Biochemist: The target is a DUF3139 domain-containing protein from Fusobacterium: MDKFKNYLKSFFLFWIIVTLSIGSYHYWKVNGRYHKPEWYRNYEILELNGRKYAIINYDKKSDKFLIVEAIIQDNELILDMKKRVFSDLINVPICHKKFKAVKAIK

The starting minibinder is: SIVAEYAGQPNREQIQLVMYDVEEALASGGKDPLARLSAQELDDYEEILRTIRASGYPDDDIDDLLVKIERLRQ

Structural biologist: Every structure and binding outcome discussed here is computed, not measured.

Biochemist: The first variant changes the binder's E to M at position 13 and L to E at position 17. E13 forms a salt bridge with target K64 and touches F86, while L17 rests against target L66, R84 and F86. Is binding tightened or loosened?

Structural biologist: Greatly loosened, by the look of the prediction. The binder can no longer be placed reliably. Putting a charge against leucine and phenylalanine is probably costly, as is giving up a salt bridge, but the two effects can't be separated.

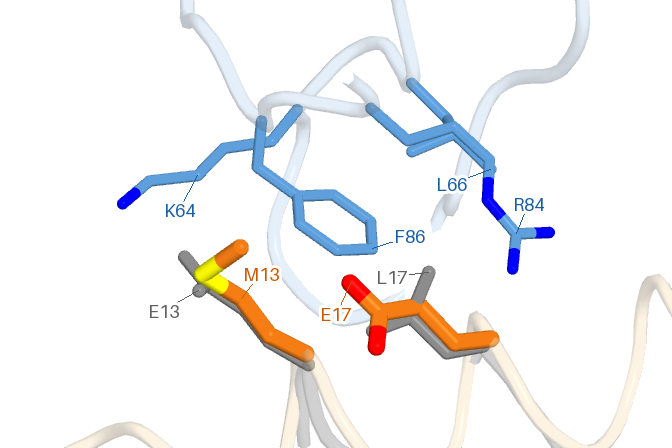
E to M at 13 and L to E at 17 on the earlier pose, with old side chains gray, new ones orange and target K64, L66, R84 and F86 blue. Dashes in these pictures mark polar contacts in a single prediction; the discussion ignores those that don't recur across predictions.

Biochemist: Take Y to F at position 6 and Q to M at position 9. Y6, in helix 1, grazes target R84, and Q9, in a loop, has no steady contact. Is that bad news for binding?

Structural biologist: No, good news: predicted binding rises, and this becomes the current lead. Neither new side chain holds a contact, though binder R36 gains a backbone hydrogen bond to target K106. The benefit may be indirect, and neither swap alone can be credited.

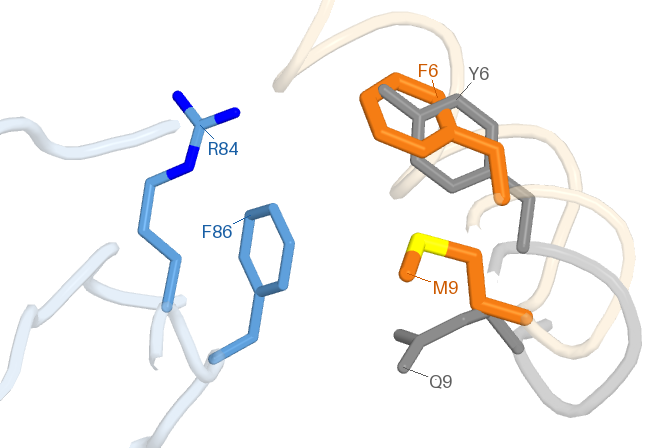
Y to F at 6 and Q to M at 9, with target R84 and F86.

Biochemist: Does E to F at position 13, with L to F at position 34, compromise recognition? E13 meets target K64 and F86, and the loop residue L34 brushes target A104 and K106.

Structural biologist: Yes, predicted recognition is badly compromised. The binder shifts, with F13 against target D59, L66 and F86, and F34 just reaching target K106. The new packing apparently can't replace the salt bridge, though either swap could contribute.

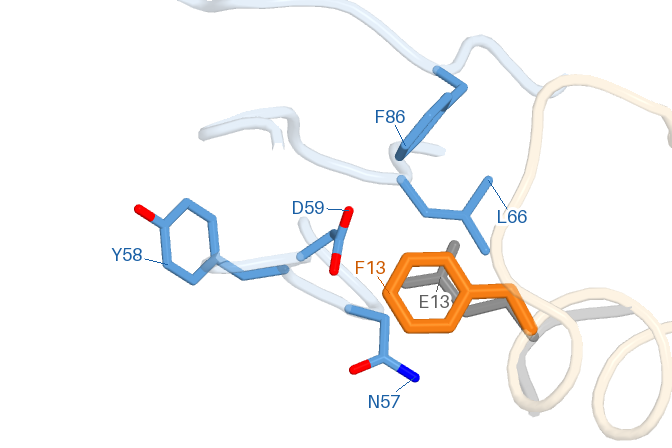
E to F at 13, with the old binder overlaid on the new pose, near target N57, Y58, D59, L66 and F86.

Biochemist: In what direction, if any, would L to Y at position 34 move binding, given the leucine's light contact with target A104 and K106?

Structural biologist: Predicted binding stays about where it is, so the leucine remains. In a shifted pose, the tyrosine hydrogen-bonds to target K36, leans on A104 and makes a backbone hydrogen bond to K106. Extra contacts need not bring a net gain.

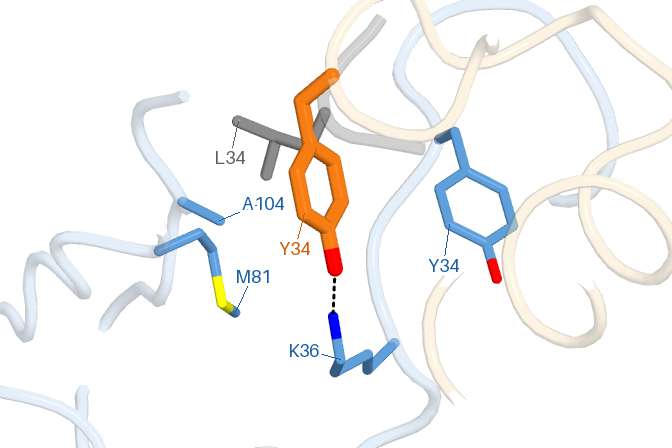
L to Y at 34, with the old binder overlaid on the new pose, near the target's Y34, K36, M81 and A104.

Biochemist: Suppose someone swaps Y to H at position 20 and L to D at position 34. Y20, in helix 2, lies against target I56, N57 and L66, and L34 skims target A104 and K106. Would that be an upgrade?

Structural biologist: No, a large predicted downgrade, with no dependable binding pose. Histidine probably covers that mostly nonpolar patch less well than tyrosine, and aspartate puts a charge in place of a greasy side chain. Either could be responsible.

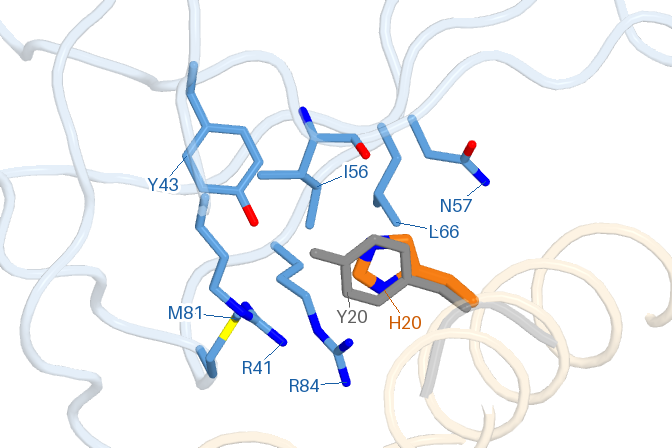
Y to H at 20 on the earlier pose, with target residues including I56, N57, L66 and M81.

Biochemist: Q16, in helix 2, sits against the target's D59 and F86. Is Q to V at position 16 harmful or helpful?

Structural biologist: Helpful, the prediction suggests, and the swap joins the current lead. Valine touches the same residues. A compact nonpolar side chain plausibly suits the ring of target F86 better than a flexible amide, which must shed water to pack there.

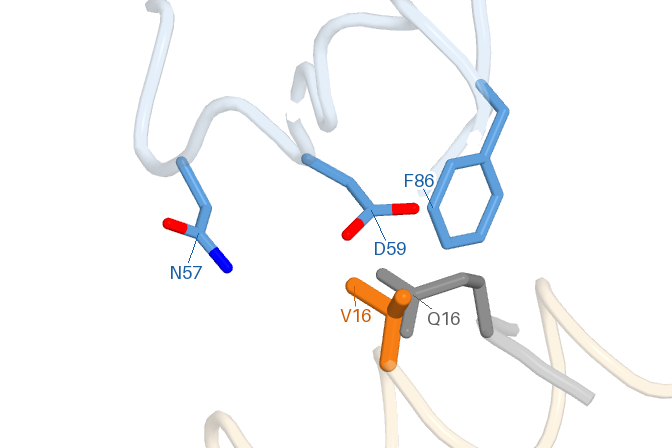
Q to V at 16, with target N57, D59 and F86.

Biochemist: The binder's loop residue R36 only grazes target K106. With R to V at position 36, is binding tightened or loosened?

Structural biologist: Seemingly neither, as modelled, so the current lead stands. Valine makes the same faint contact, which suggests that arginine's length and positive charge are dispensable here.

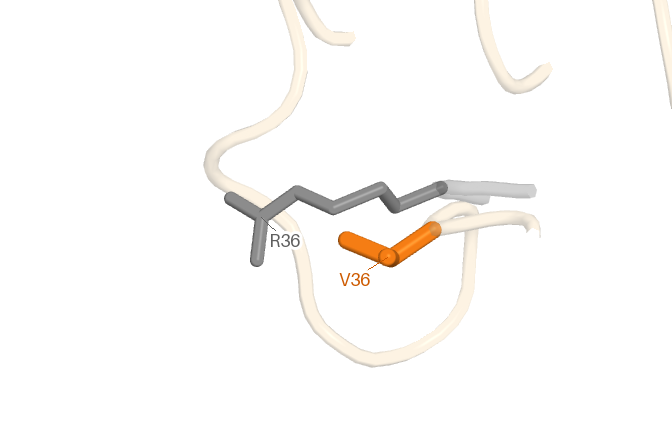
R to V at 36, with no target residue near enough to draw.

Biochemist: The binder's own D59, in a loop, forms a salt bridge with target K61. Is D to F at position 59 bad news?

Structural biologist: Yes, predicted binding suffers severely, and no trustworthy pose emerges. Phenylalanine can't pair with lysine, so the lost salt bridge is a likely cause, although a bulky ring might also disturb the loop.

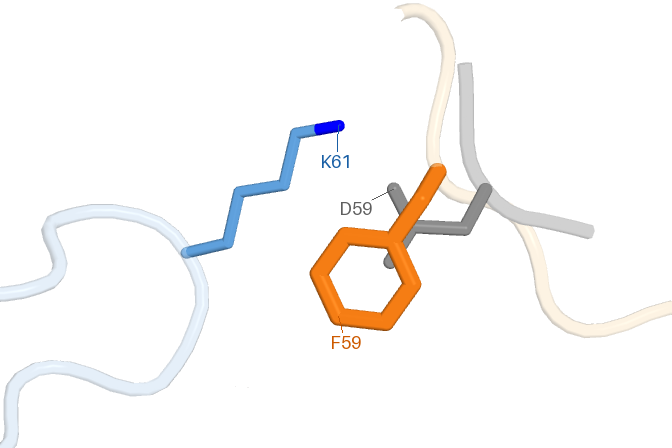
D to F at binder position 59 on the earlier pose, with target K61.

Biochemist: Binder K31 sits in a loop with no lasting target contact. Does K to W at position 31 compromise recognition?

Structural biologist: No, computed recognition is essentially unaffected, and the swap is not kept. Tryptophan finds no steady partner either, so this position probably lies outside the working interface.

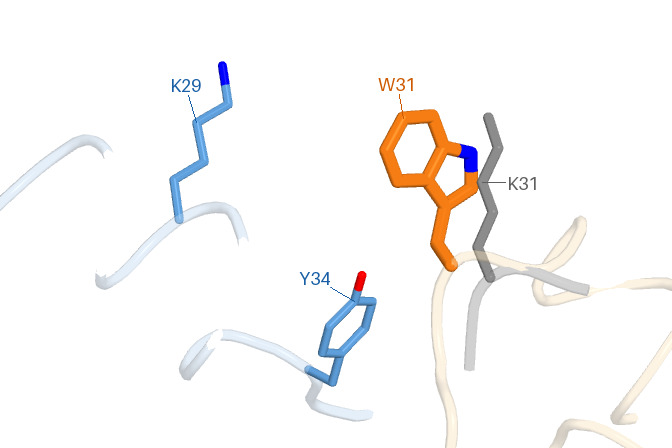
K to W at 31, with target K29 and Y34.

Biochemist: L17 nestles against target L66, R84 and F86, and D21 forms a salt bridge with that same R84. Which way, if any, would L to Q at position 17 and D to E at position 21 move binding?

Structural biologist: Sharply downward in the prediction, leaving the binder's placement uncertain. Glutamate keeps the charge, so I suspect the loss of leucine's nonpolar packing. Both variants with a polar residue at 17 fare poorly, but neither isolates it, and glutamate's extra length could matter too.

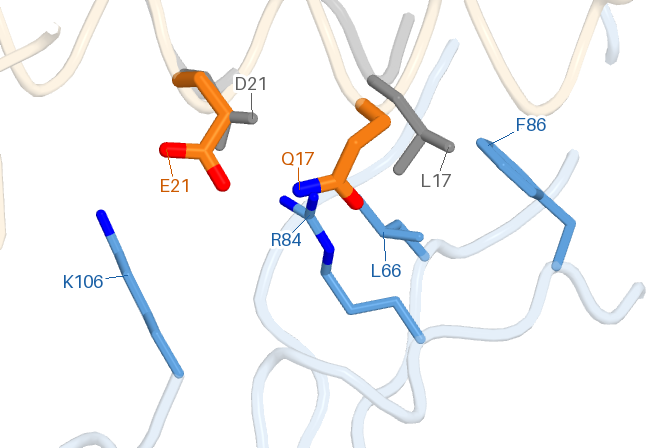
L to Q at 17 and D to E at 21 on the earlier pose, with target L66, R84, F86 and K106.

Biochemist: Suppose the swap is E to Q at position 13, where glutamate pairs with target K64 and touches F86. Is that an upgrade?

Structural biologist: No, more of a wash in the prediction, so E13 stays. Glutamine loses the salt bridge but still lies against target F86. A polar side chain of similar shape seems to be enough, even without the charge.

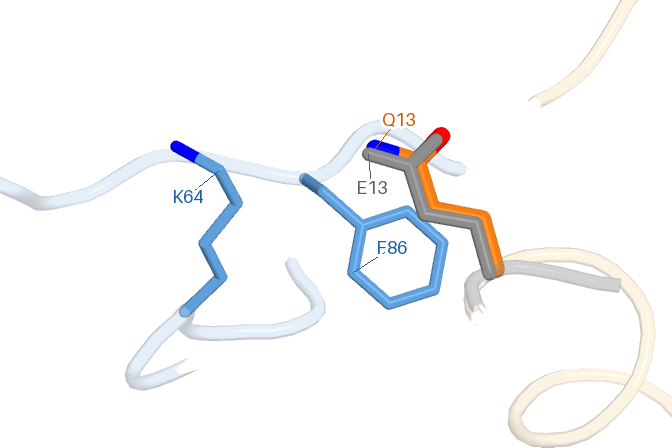
E to Q at 13, with target K64 and F86.

Biochemist: And E to F at position 13 alone, replacing that same partner of target K64 and F86: harmful or helpful?

Structural biologist: Very harmful, according to the prediction. Phenylalanine still touches target F86, but the salt bridge goes and the binder shifts. Since glutamine loses that bridge without penalty, the ring's bulk or nonpolar character is the likelier problem.

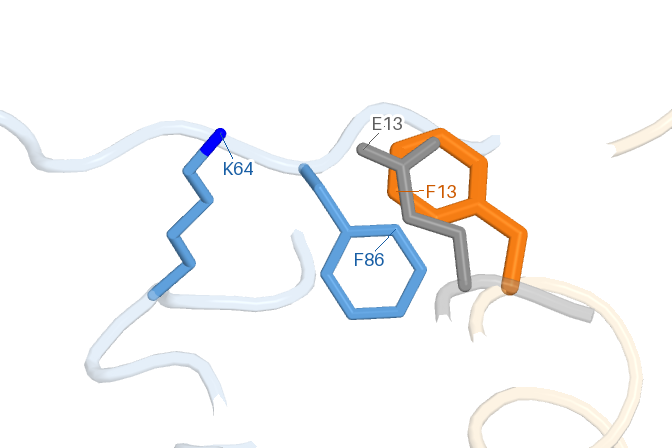
E to F at 13, with target K64 and F86.

Biochemist: Now combine V to I at position 18, Y to H at position 20 and L to D at position 34. V18 has no steady contact, and Y20 covers target I56, N57 and L66. In the current lead, L34 rests on target A104 and makes a backbone hydrogen bond to K106. Is binding tightened or loosened?

Structural biologist: Loosened, as modelled. The pose shifts, and I18 finds no partner. H20 keeps target I56 and L66 but loses N57, while D34 keeps the backbone bond but loses target A104. Thinner packing at 20 and 34 may explain it, though no single swap can be blamed.

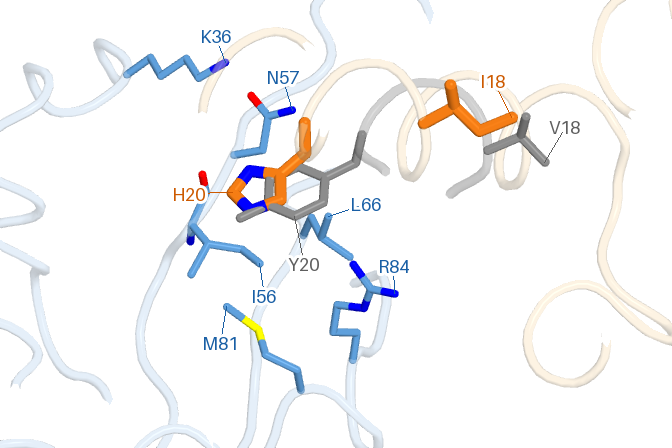
Y to H at 20 and V to I at 18, with target K36, I56, N57, L66, M81 and R84.

Biochemist: Consider I to K at position 2, M back to Q at position 9 and E to D at position 23. The old residues sit in helix 1, a loop and helix 2, none in steady contact with the target. Is this bad news?

Structural biologist: No, good news: predicted binding rises, making this the current lead. K2 sits near the like-charged target R84, Q9 brushes target F86, and D23 has no steady partner. Those contacts don't explain the gain, which belongs to the three swaps as a set.

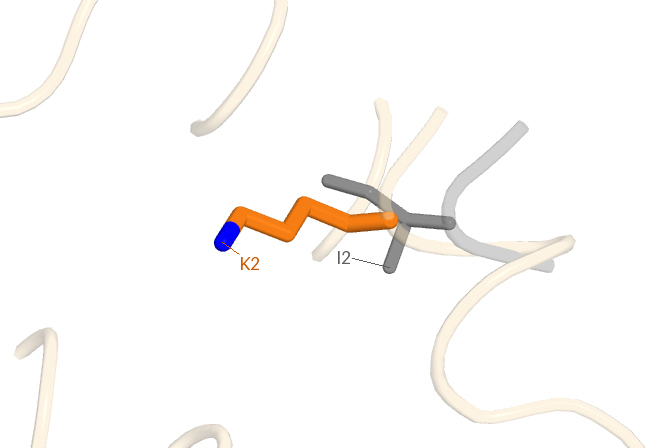
I to K at 2, with no target residue near enough to draw.

Biochemist: R36 still makes only glancing contact with target K106. Does R to E at position 36 compromise recognition?

Structural biologist: Yes, predicted recognition is severely compromised. The binder adopts a different pose, in which E36 has no steady contact. Valine is tolerated here, so gaining a negative charge seems to matter more than losing arginine. The contacts don't reveal why.

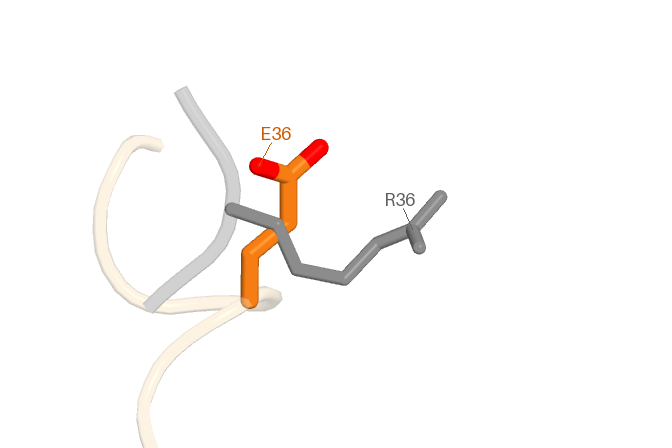
R to E at 36, with the old binder overlaid on the new pose and no target residue near enough to draw.

Biochemist: F6, in helix 1, only just reaches target R84. In what direction, if any, would F to L at position 6 move binding?

Structural biologist: Far downward, as computed, with no reliable pose. So slight a contact hardly accounts for that. Both tyrosine and phenylalanine support a bound pose, so an aromatic ring here may help hold the binder's own helices in place.

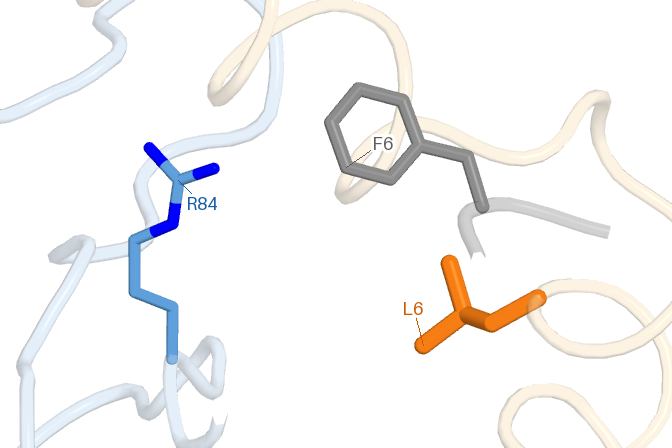
F to L at 6 on the earlier pose, with target R84.

Biochemist: Which design ranks highest overall?

Structural biologist: The one carrying I to K at position 2, Y to F at position 6, Q to V at position 16 and E to D at position 23. Its interface is confidently modelled, and its predicted binding is far better than the starting design's. Its sequence is: SKVAEFAGQPNREQIVLVMYDVDEALASGGKDPLARLSAQELDDYEEILRTIRASGYPDDDIDDLLVKIERLRQ

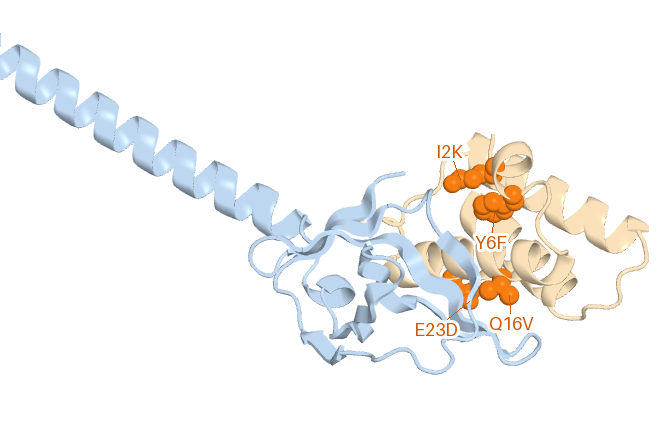
The final complex, with the target pale blue, the binder pale orange and side chains that differ from the start as orange spheres.

Biochemist: So what does this target want from a binder?

Structural biologist: The predictions favor a helix 2 that lays nonpolar side chains across the target's I56, L66, M81 and F86. That means compact valine at 16, the only swap that helps in isolation, along with leucine at 17 and tyrosine at 20, whose support comes from combined swaps. Position 13 does best with a slim polar residue, glutamate or glutamine.

Around that patch, they favor acids facing the target's basic residues. Binder D21 pairs with target R84, binder D32 with target K36, and binder D59, D60 and D61 with target K61. Binder R12 makes the reverse pairing with target D59, and binder L34 adds a backbone hydrogen bond to target K106.

They argue against phenylalanine at binder positions 13 and 59 and, less certainly, against polar residues at 17 or histidine at 20 together with aspartate at 34. They also favor keeping an aromatic ring at 6 and avoiding glutamate at 36, even though both positions scarcely meet the target.